Target, a DUF4263 domain-containing protein from Microcystis: MTREIQKLDELNVVKLFRDAGGLSHYAELQHVPDHLERPDIIARIDSITIGIEIRNLFNDEKEGSGSRDRKRRGIYESVVKTCSHIHSRRSDKWIDVHLFFSSYRDVDLIARRERKEKIAEMLVKLVEKCDPKIGDYFTLRSEKLWGPDWPEEIDFVRVIRLEGDHPPHWGYSDSFWVGETTDELIQNALDDKERNILKWRDGFDEAWVLLVLDGSVGASTLRPHEQLMNNEYLSSFDRACVMEFDGKSYRELRLRRAKV

Starting design, an 85-residue minibinder: SKPVFGNRENLLLLNAETGKQIEVSVNLKVDEDGDKKIEITITSDDFPEETFKGAGNVKKEDVLEFLRKHGVDPDLLDEALFDML

Here is the predicted structure of the unmutated complex.
């Protein structure tokens, strides 16, 4: 993600957070230029000012050199590229589409050119039929009793209609980034932002951090389950939240202030 | 009370043979006191828009009954929604 794309994504991310109920819908949002030592987004609600830092949570490790992981990724990328090619020739709307694949065995079946092209055309037609409007969010799923024949290789599809001039973008979620290290990733992300808050905190009534999960993270790490609610993290922020990348859900983290 | 958890889901069920759609919109919020607010809206070509609203002590069984009454299989929705009820 380039700096320019990241800046644009940050404003949309906070808008999704607001739509999910994490911030008052009356909040006025302002993106802050990178050259200023200030928070990524400023939110204003009446006379209250909030500085918001944004940090994407994903595995920072390079994707492995393992042959099976590389093959699976190559298949996923081929499918989304085919979808992007078909869709971008028909539309100039910023529609962000994320594919969630079922299994390795099912992925092997779509490695065949004819199957890949059939699945891609089907998925683009479904998204076109939805005709999402700015701010729309959909989860498209197989309906055993209602739906068309659904490609068994795909668990579900998430569709987000964003604001701005941009062709449709298709991606997939990488399932490698899930599991036992979630608390460590959260604490590390908070630690990375800790020094930045000192540079601007005094200019704002509150300082928040929004941790955004890559769509490859399993729902179990985002569920507001008692296990996650019992964990405490060290931070100088007044509020920290974890949100799925598409704004489907968010959860406030329990914070304990580090004593210095 | 300030909200500490939000979950929203828009599920689109499409019958490719008829072109009919059922849209299920879910918005769940939980505040810092543990109080829940849920709104579920079902939109279909075959009946007027139906809405379930619950606040405070929302029972999972009431949500399940509403979904099934309108022909929506609860297994199509995110399990996390029901874990919070």
């Amino acid at each position: 993600m380039t700096r320019e794309i990241q800046k644009l994504d940050e404003l949309n991310v906070v808008k999704l957070f607001r739509d999910a109920g994490g911030l008052s819908h009356y909040a006025e949002l302002q993106h802050v230029p990178d050259h200023l030592e200030r928070p990524d987004i400023i939110a204003r609600i009446d006379s209250i000012t909030i500085g918001i830092e944004i940090r994407n949570l994903f595995n920072d490790e390079k994707e492995g050199s393992g042959s099976r992981d590389r093959k699976r990724r190559g298949i996923y990328e081929s499918v989304v590229k085919t979808c992007s090619h078909i869709h971008s020739r028909r539309s100039d709307k910023w529609i962000d589409v994320h594919l969630f694949f079922s299994s390795y065995r099912d992925v092997d079946l779509i490695a065949r050119r004819e199957r890949k092209e059939k699945i891609a055309e089907m998925l683009v037609k479904l998204v076109e039929k939805c005709d999402p409007k700015i701010g729309d969010y959909f989860t498209l799923r197989s309906e055993k009793l209602w739906g068309p024949d659904w490609p068994e290789e795909i668990d579900f599809v998430r569709v987000i209609r964003l604001e701005g001039d941009h062709p449709p973008h298709w991606g997939y979620s990488d399932s490698f980034w899930v599991g036992e290290t979630t608390d460590e990733l959260i604490q590390n992300a908070l630690d990375d932002k800790e020094r930045n808050i000192l540079k601007w905190r005094d200019g704002f009534d509150e300082a928040w951090v929004l941790l955004v999960l890559d769509g490859s993270v399993g729902a179990s790490t985002l569920r507001p389950h008692e296990q996650l609610m019992n964990n405490e993290y060290l931070s100088s922020f007044d509020r920290a939240c974890v949100m799925e990348f598409d704004g489907k859900s968010y959860r406030e983290l329990r914070l304990r202030r580090a004593k210095v | 009370s300030k909200p500490v958890f939000g979950n929203r889901e828009n599920l689109l069920l499409l019958n490719a043979e008829t072109g009919k759609q059922i849209e299920v919109s879910v918005n769940l919020k939980v505040d810092e006191d543990g109080d829940k607010k849920i709104e579920i809206t079902i939109t279909s070509d075959d009946f007027p828009e139906e809405t379930f609203k619950g606040a405070g002590n929302v029972k999972k069984e009431d949500v399940l009954e509403f979904l099934r009454k309108h022909g929506v299989d609860p297994d199509l929705l995110d399990e996390a929604l029901f874990d919070m009820l």

The site centred on two target strands, one including Tyr137 to Arg141 and the other Ser249 to Glu252. The binder's first strand ran along both, with Val4, Gly6 and Arg8 making backbone hydrogen bonds to the target's Glu252, Tyr250 and Lys248, and Asn10 and Leu12 to its Thr139. All structures and binding effects described here were computed, and none was measured. Each candidate was compared with the template, the best design at that point.

Modelling indicated that Gly6Trp/Asn15Leu greatly weakened the interface, leaving no reliable pose. Binder Gly6 had paired with the backbone of target Tyr250, and Asn15 had rested against target Trp146. A bulky indole in place of glycine may have crowded the strand pairing, although the two changes were not separated.

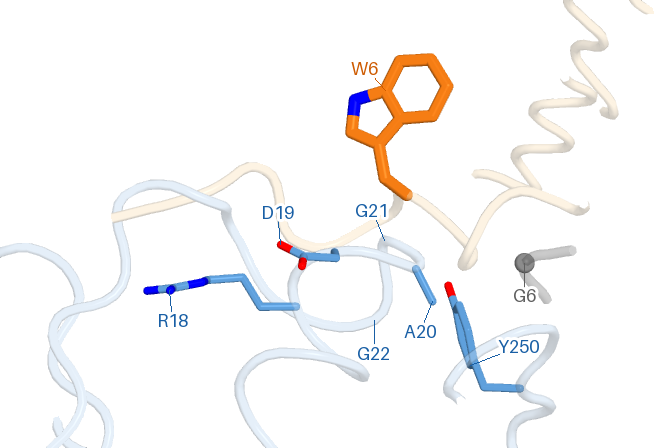
Gly6Trp superposed on the template's pose near target Asp19, Ala20 and Tyr250, with the old side chain gray, the new one orange and target residues blue. Here and below, any dashes link polar atoms that lie close in one sampled model; the description keeps to bonds found in a majority of the models.

Following Gly6Lys/Asn10Gly, predicted binding fell sharply and the binder could not be placed with confidence. Asn10 had lain against target Tyr137 and Phe138 and hydrogen-bonded to the backbones of Tyr137 and Thr139. Glycine removed that side chain and probably loosened the strand, while lysine added bulk opposite target Tyr250.

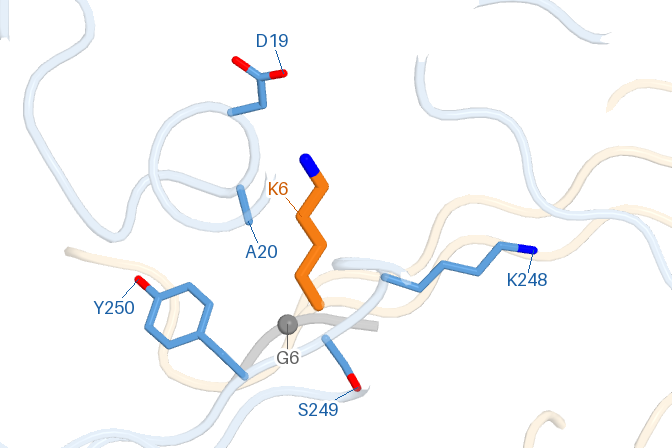
Gly6Lys with target Ala20, Ser249 and Tyr250.

The Met84Glu variant was predicted to bind more strongly than the template. In the binder's second helix, methionine had packed against target Pro224, whereas glutamate formed a salt bridge with Arg251, suggesting that an acid better suited this spot. Binder Leu12 and Leu14 also gained backbone hydrogen bonds to target Arg141 and Glu143, extending the strand pairing. This candidate became the template.

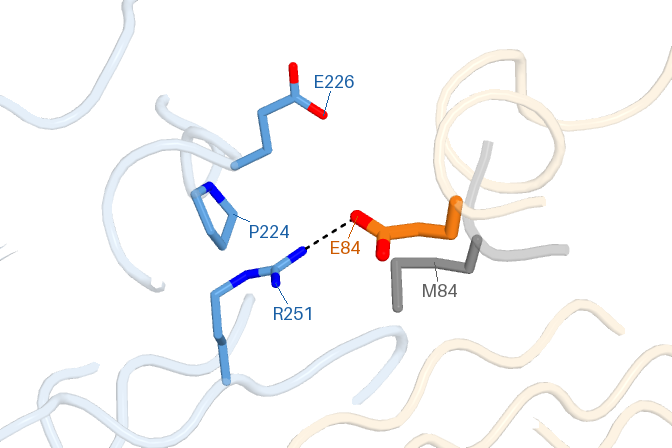
Met84Glu with target Pro224, Glu226 and Arg251.

In the model, Glu9Arg severely weakened the interface, and no dependable pose remained. Glu9, on the binder's first strand, had formed a salt bridge with target Lys248. Reversing the charge probably turned that attraction into repulsion.

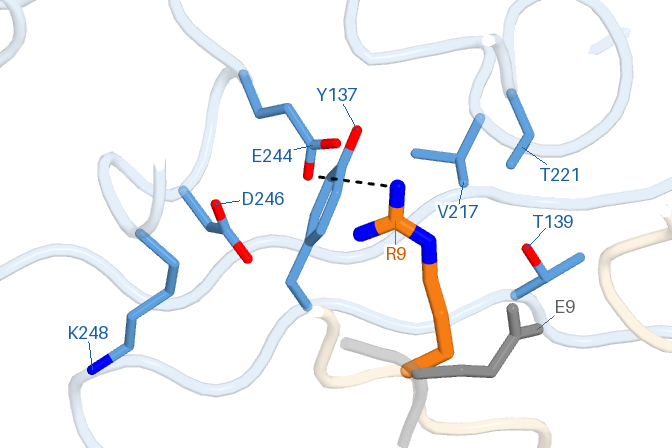
Glu9Arg with target Tyr137, Thr139 and Lys248.

With Leu13Gln/Leu76Phe, the complex showed impaired predicted binding. Both leucines had packed against target Arg141. Phe76, in a binder loop, kept that contact, while Gln13 lay against target Glu143 instead. Binder Asn7 and Arg8 each lost a hydrogen bond to target Lys248, though Arg8 gained one to Tyr137. Neither change could be singled out as the cause.

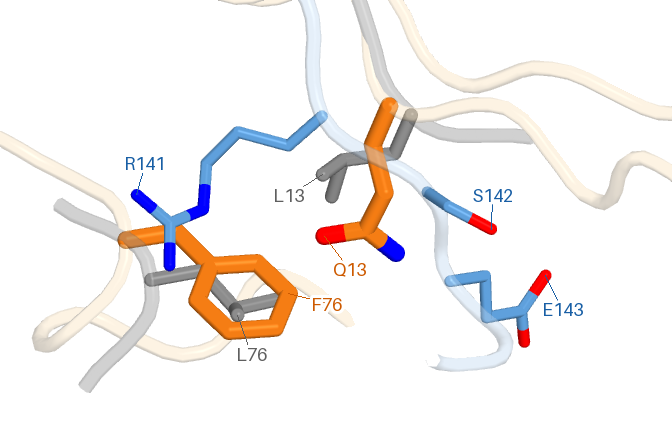
Leu13Gln/Leu76Phe with target Arg141, Ser142 and Glu143.

The Glu9Trp variant was expected to bind far less strongly than the template, and its position on the target was uncertain. Tryptophan could not replace the salt bridge to target Lys248. Because this neutral residue failed as arginine had, loss of the acid or added bulk seemed a better shared explanation than repulsion alone.

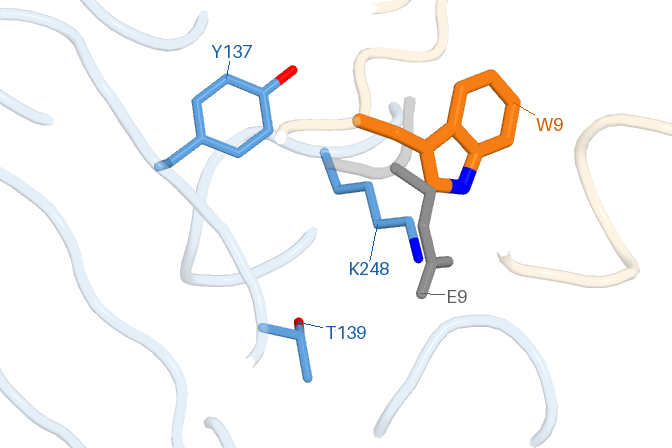
Glu9Trp with target Tyr137, Thr139 and Lys248.

The model indicated that Gly6Trp/Leu14Ser greatly weakened the interface, again without a credible pose. Binder Leu14 had paired with the backbone of target Glu143 and packed against Trp150, a hydrophobic contact that serine would be unlikely to keep. The recurrence of Gly6Trp with a different partner added to the suspicion that position 6 had little room.

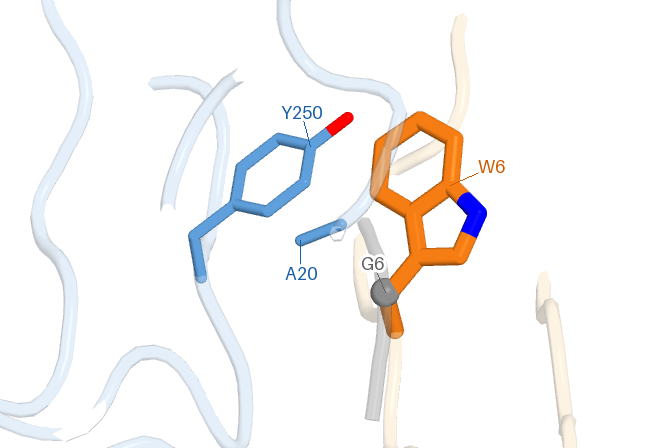
Gly6Trp with target Ala20 and Tyr250.

Following Asn7Trp/Leu76Tyr, the complex showed improved predicted binding. Binder Asn7 had hydrogen-bonded to target Lys248 and touched Ser249, while tryptophan packed against both. Tyr76 kept the contact with target Arg141 and added a hydrogen bond to the Glu143 backbone, which the side chains of leucine and phenylalanine could not offer.

Binder Leu14 also gained packing against target Leu140, and Asp78 a salt bridge with Arg223. These gains apparently outweighed the loss of Arg8's hydrogen bonds to target Gly247 and Lys248 and of the Glu9 salt bridge. Both changes were carried forward, their separate contributions unresolved.

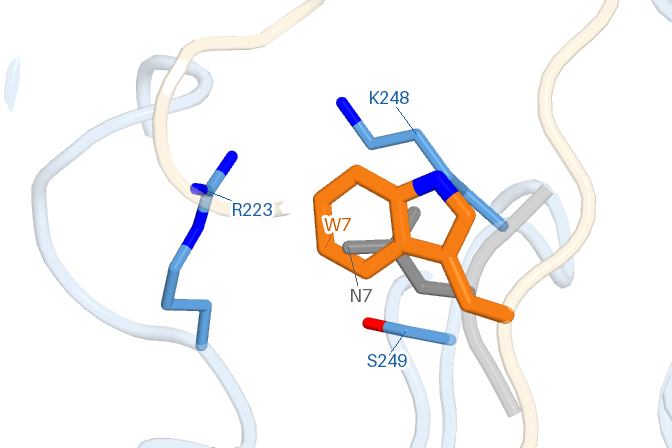
Asn7Trp with target Arg223, Lys248 and Ser249.

The Phe5Tyr variant was computed to bind much less strongly than the template and had no trustworthy pose. Phe5, on the binder's first strand, had by then come to rest against target Arg251. The added hydroxyl may have lacked room or a partner, but the contacts did not explain so large an effect.

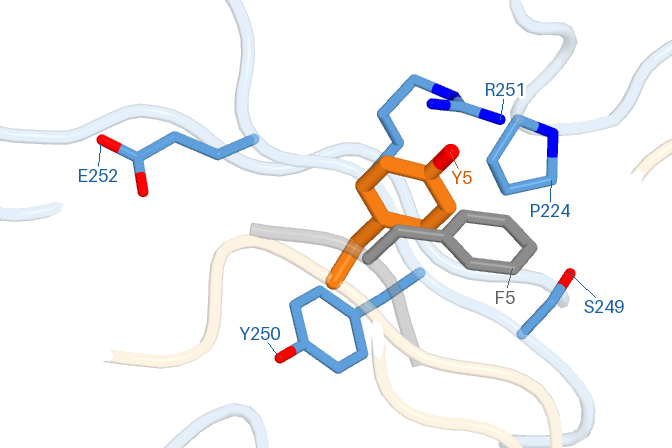
Phe5Tyr superposed on the template's pose near target Pro224 and Arg251.

According to the model, Gly6Ile/Leu12Val weakened the interface drastically, and the binder's placement became unreliable. Leu12 had packed against target Phe138 and Leu140 while pairing with the backbones of Thr139 and Arg141. The shorter valine may have underfilled this hydrophobic patch. Isoleucine, like tryptophan and lysine before it, may also have been too large opposite target Tyr250.

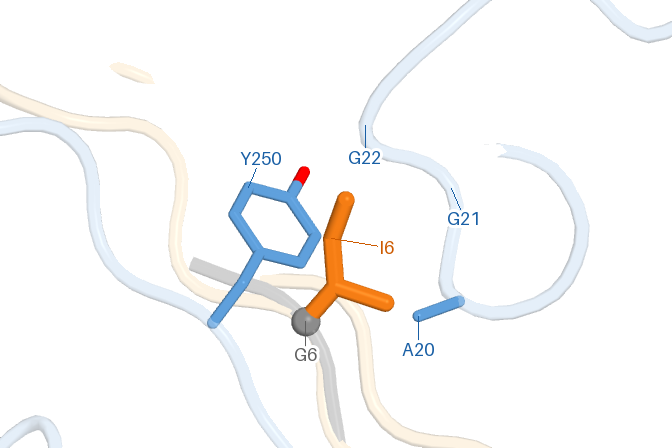
Gly6Ile superposed on the template's pose near target Ala20, Gly21 and Tyr250.

After Glu9Asp/Gln21Glu, predicted binding improved. In the template, Glu9 had merely packed against target Lys248. The shorter aspartate restored the salt bridge and added a hydrogen bond to target Thr139. Binder Arg8 regained its bond to the target's Gly247 backbone and packed against Ala20, although the Leu14 contact with Leu140 and the Asp78 bridge to Arg223 were lost. Position 21, on the binder's second strand, made no persistent target contact with either residue, so Asp9 was the likelier contributor, though it was not tested alone. Both changes entered the template.

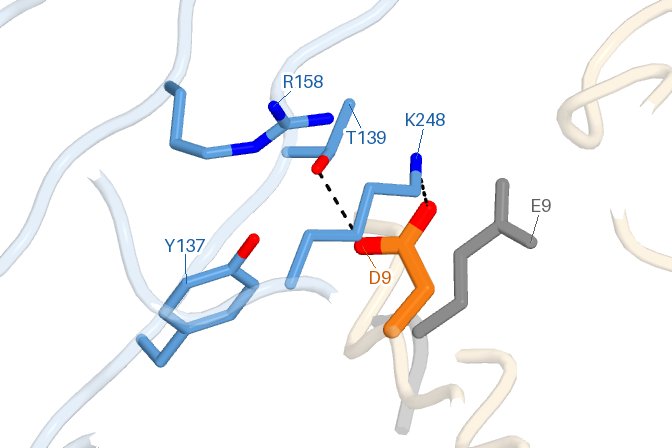
Glu9Asp with target Thr139, Arg158 and Lys248.

The Arg8Glu/Asp83Pro variant was predicted to bind far more weakly than the template, with no well-defined pose. Binder Arg8 had packed against target Asp19, Ala20 and Tyr137 and hydrogen-bonded to the Gly247 backbone, while Asp83 had formed a salt bridge with target Arg223. Glutamate would place a like charge near Asp19, and proline would remove the bridge and could distort the binder's second helix. Either might have sufficed.

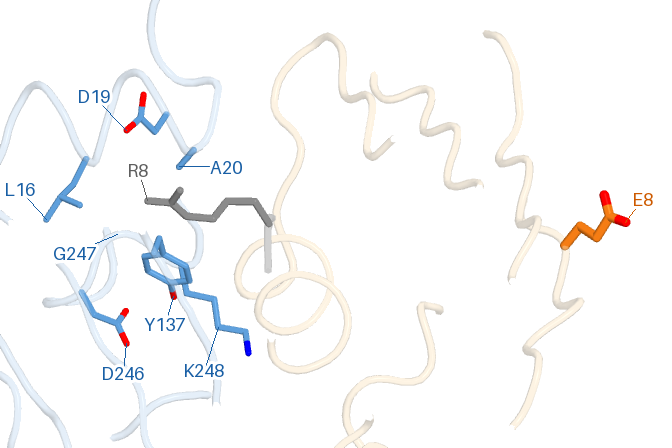
Arg8Glu superposed on the template's pose near target Asp19, Ala20, Tyr137 and Gly247.

Modelling suggested that Phe5Asp/Asp83Lys greatly weakened the interface. Binder Asp5 stayed against target Arg251 and even formed a salt bridge with it, but Lys83 had no lasting target contact where aspartate had paired with Arg223. The new ion pair apparently did not compensate for losing the aromatic ring, reversing the charge at position 83, or both.

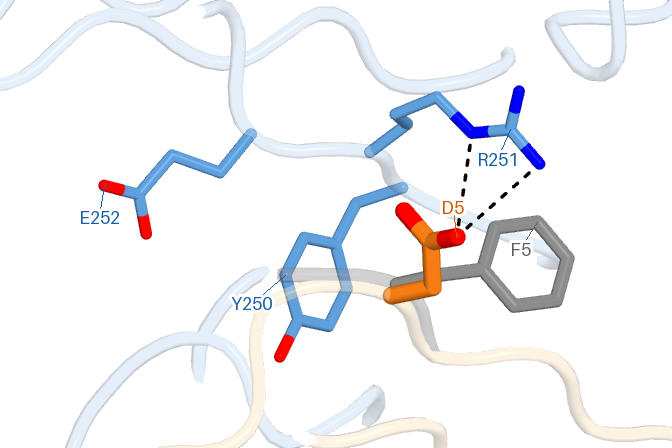
Phe5Asp with target Tyr250, Arg251 and Glu252.

Following Leu12Val/Leu14Ala, the complex showed severely impaired predicted binding and no convincing pose. Both leucines had paired with the target backbone between Thr139 and Glu143, and Leu12 had also covered Phe138 and Leu140. Smaller side chains can still make backbone bonds, so reduced hydrophobic packing or a less stable binder strand was the more plausible cause.

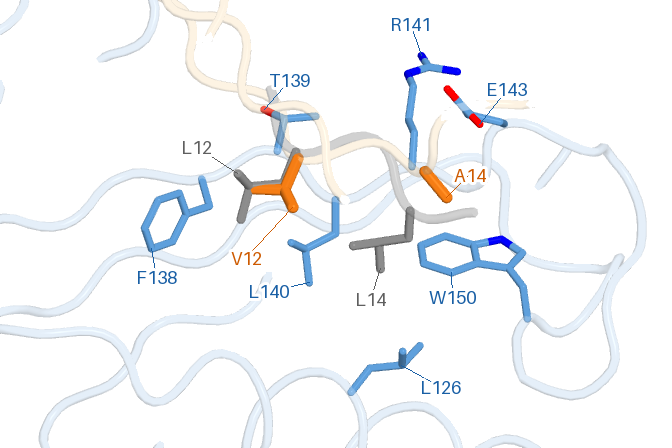
Leu12Val/Leu14Ala superposed on the template's pose near target Phe138, Leu140, Arg141 and Glu143.

The Leu13Glu/Ala16Tyr variant was expected to bind much more weakly than the template and could not be reliably positioned. Binder Leu13 had packed against target Glu143, where a second glutamate would probably be repelled. Ala16, in a binder loop, had only grazed target Gly147 and Pro148, and tyrosine may have been too bulky there.

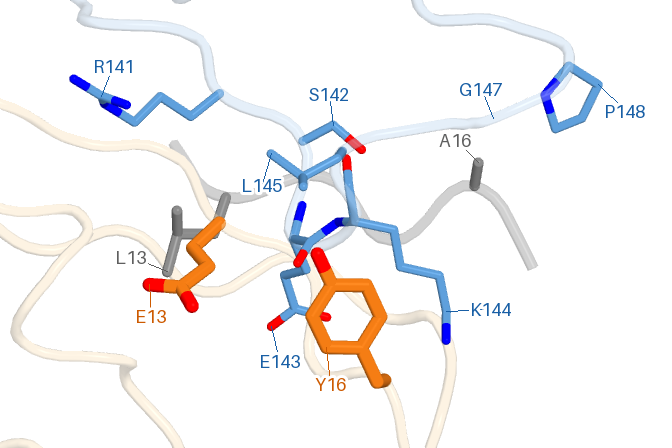
Leu13Glu/Ala16Tyr superposed on the template's pose near target Glu143, Gly147 and Pro148.

The best design overall carried Asn7Trp/Glu9Asp/Gln21Glu/Leu76Tyr/Met84Glu. Its predicted binding was far better than that of the starting design, and its interface was modelled with confidence.

Final design: SKPVFGWRDNLLLLNAETGKEIEVSVNLKVDEDGDKKIEITITSDDFPEETFKGAGNVKKEDVLEFLRKHGVDPDYLDEALFDEL

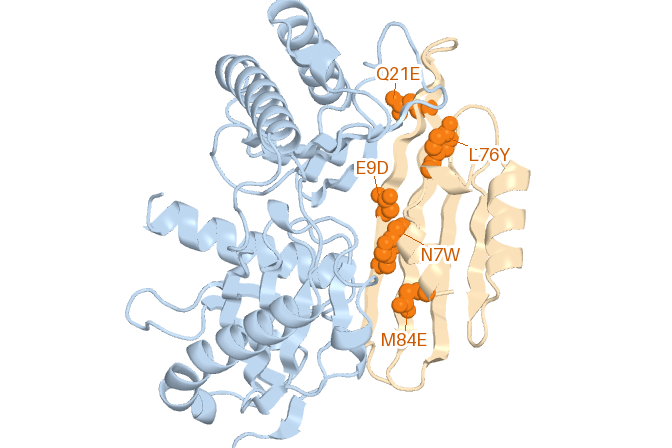
The final complex, with the target pale blue, the binder pale orange and side chains that differ from the start as orange spheres.

The predictions favored a binder strand, from Val4 to Leu14, whose backbone paired with both target segments, Lys248 to Glu252 and Thr139 to Glu143. Along it they favored phenylalanine at position 5 against target Arg251, glycine at 6 opposite Tyr250, arginine at 8 near Asp19, and a short acid at 9 between Thr139 and Lys248. Asn10 and leucines at 12 to 14 completed the strand, with Leu12 covering target Phe138 and Leu140. Trp7 against target Lys248 and Ser249 and Tyr76 against Arg141 and Glu143 were favored as a pair, and acids at binder positions 83 and 84 complemented target Arg223 and Arg251.

The clearest changes to avoid, each predicted to be damaging on its own, were tyrosine at position 5 and arginine or tryptophan at 9. On evidence from paired changes only, the predictions also argued against adding a side chain at 6, shrinking the residues at 10, 12 or 14, placing an acid at 8 or 13, and giving up the acid at 83.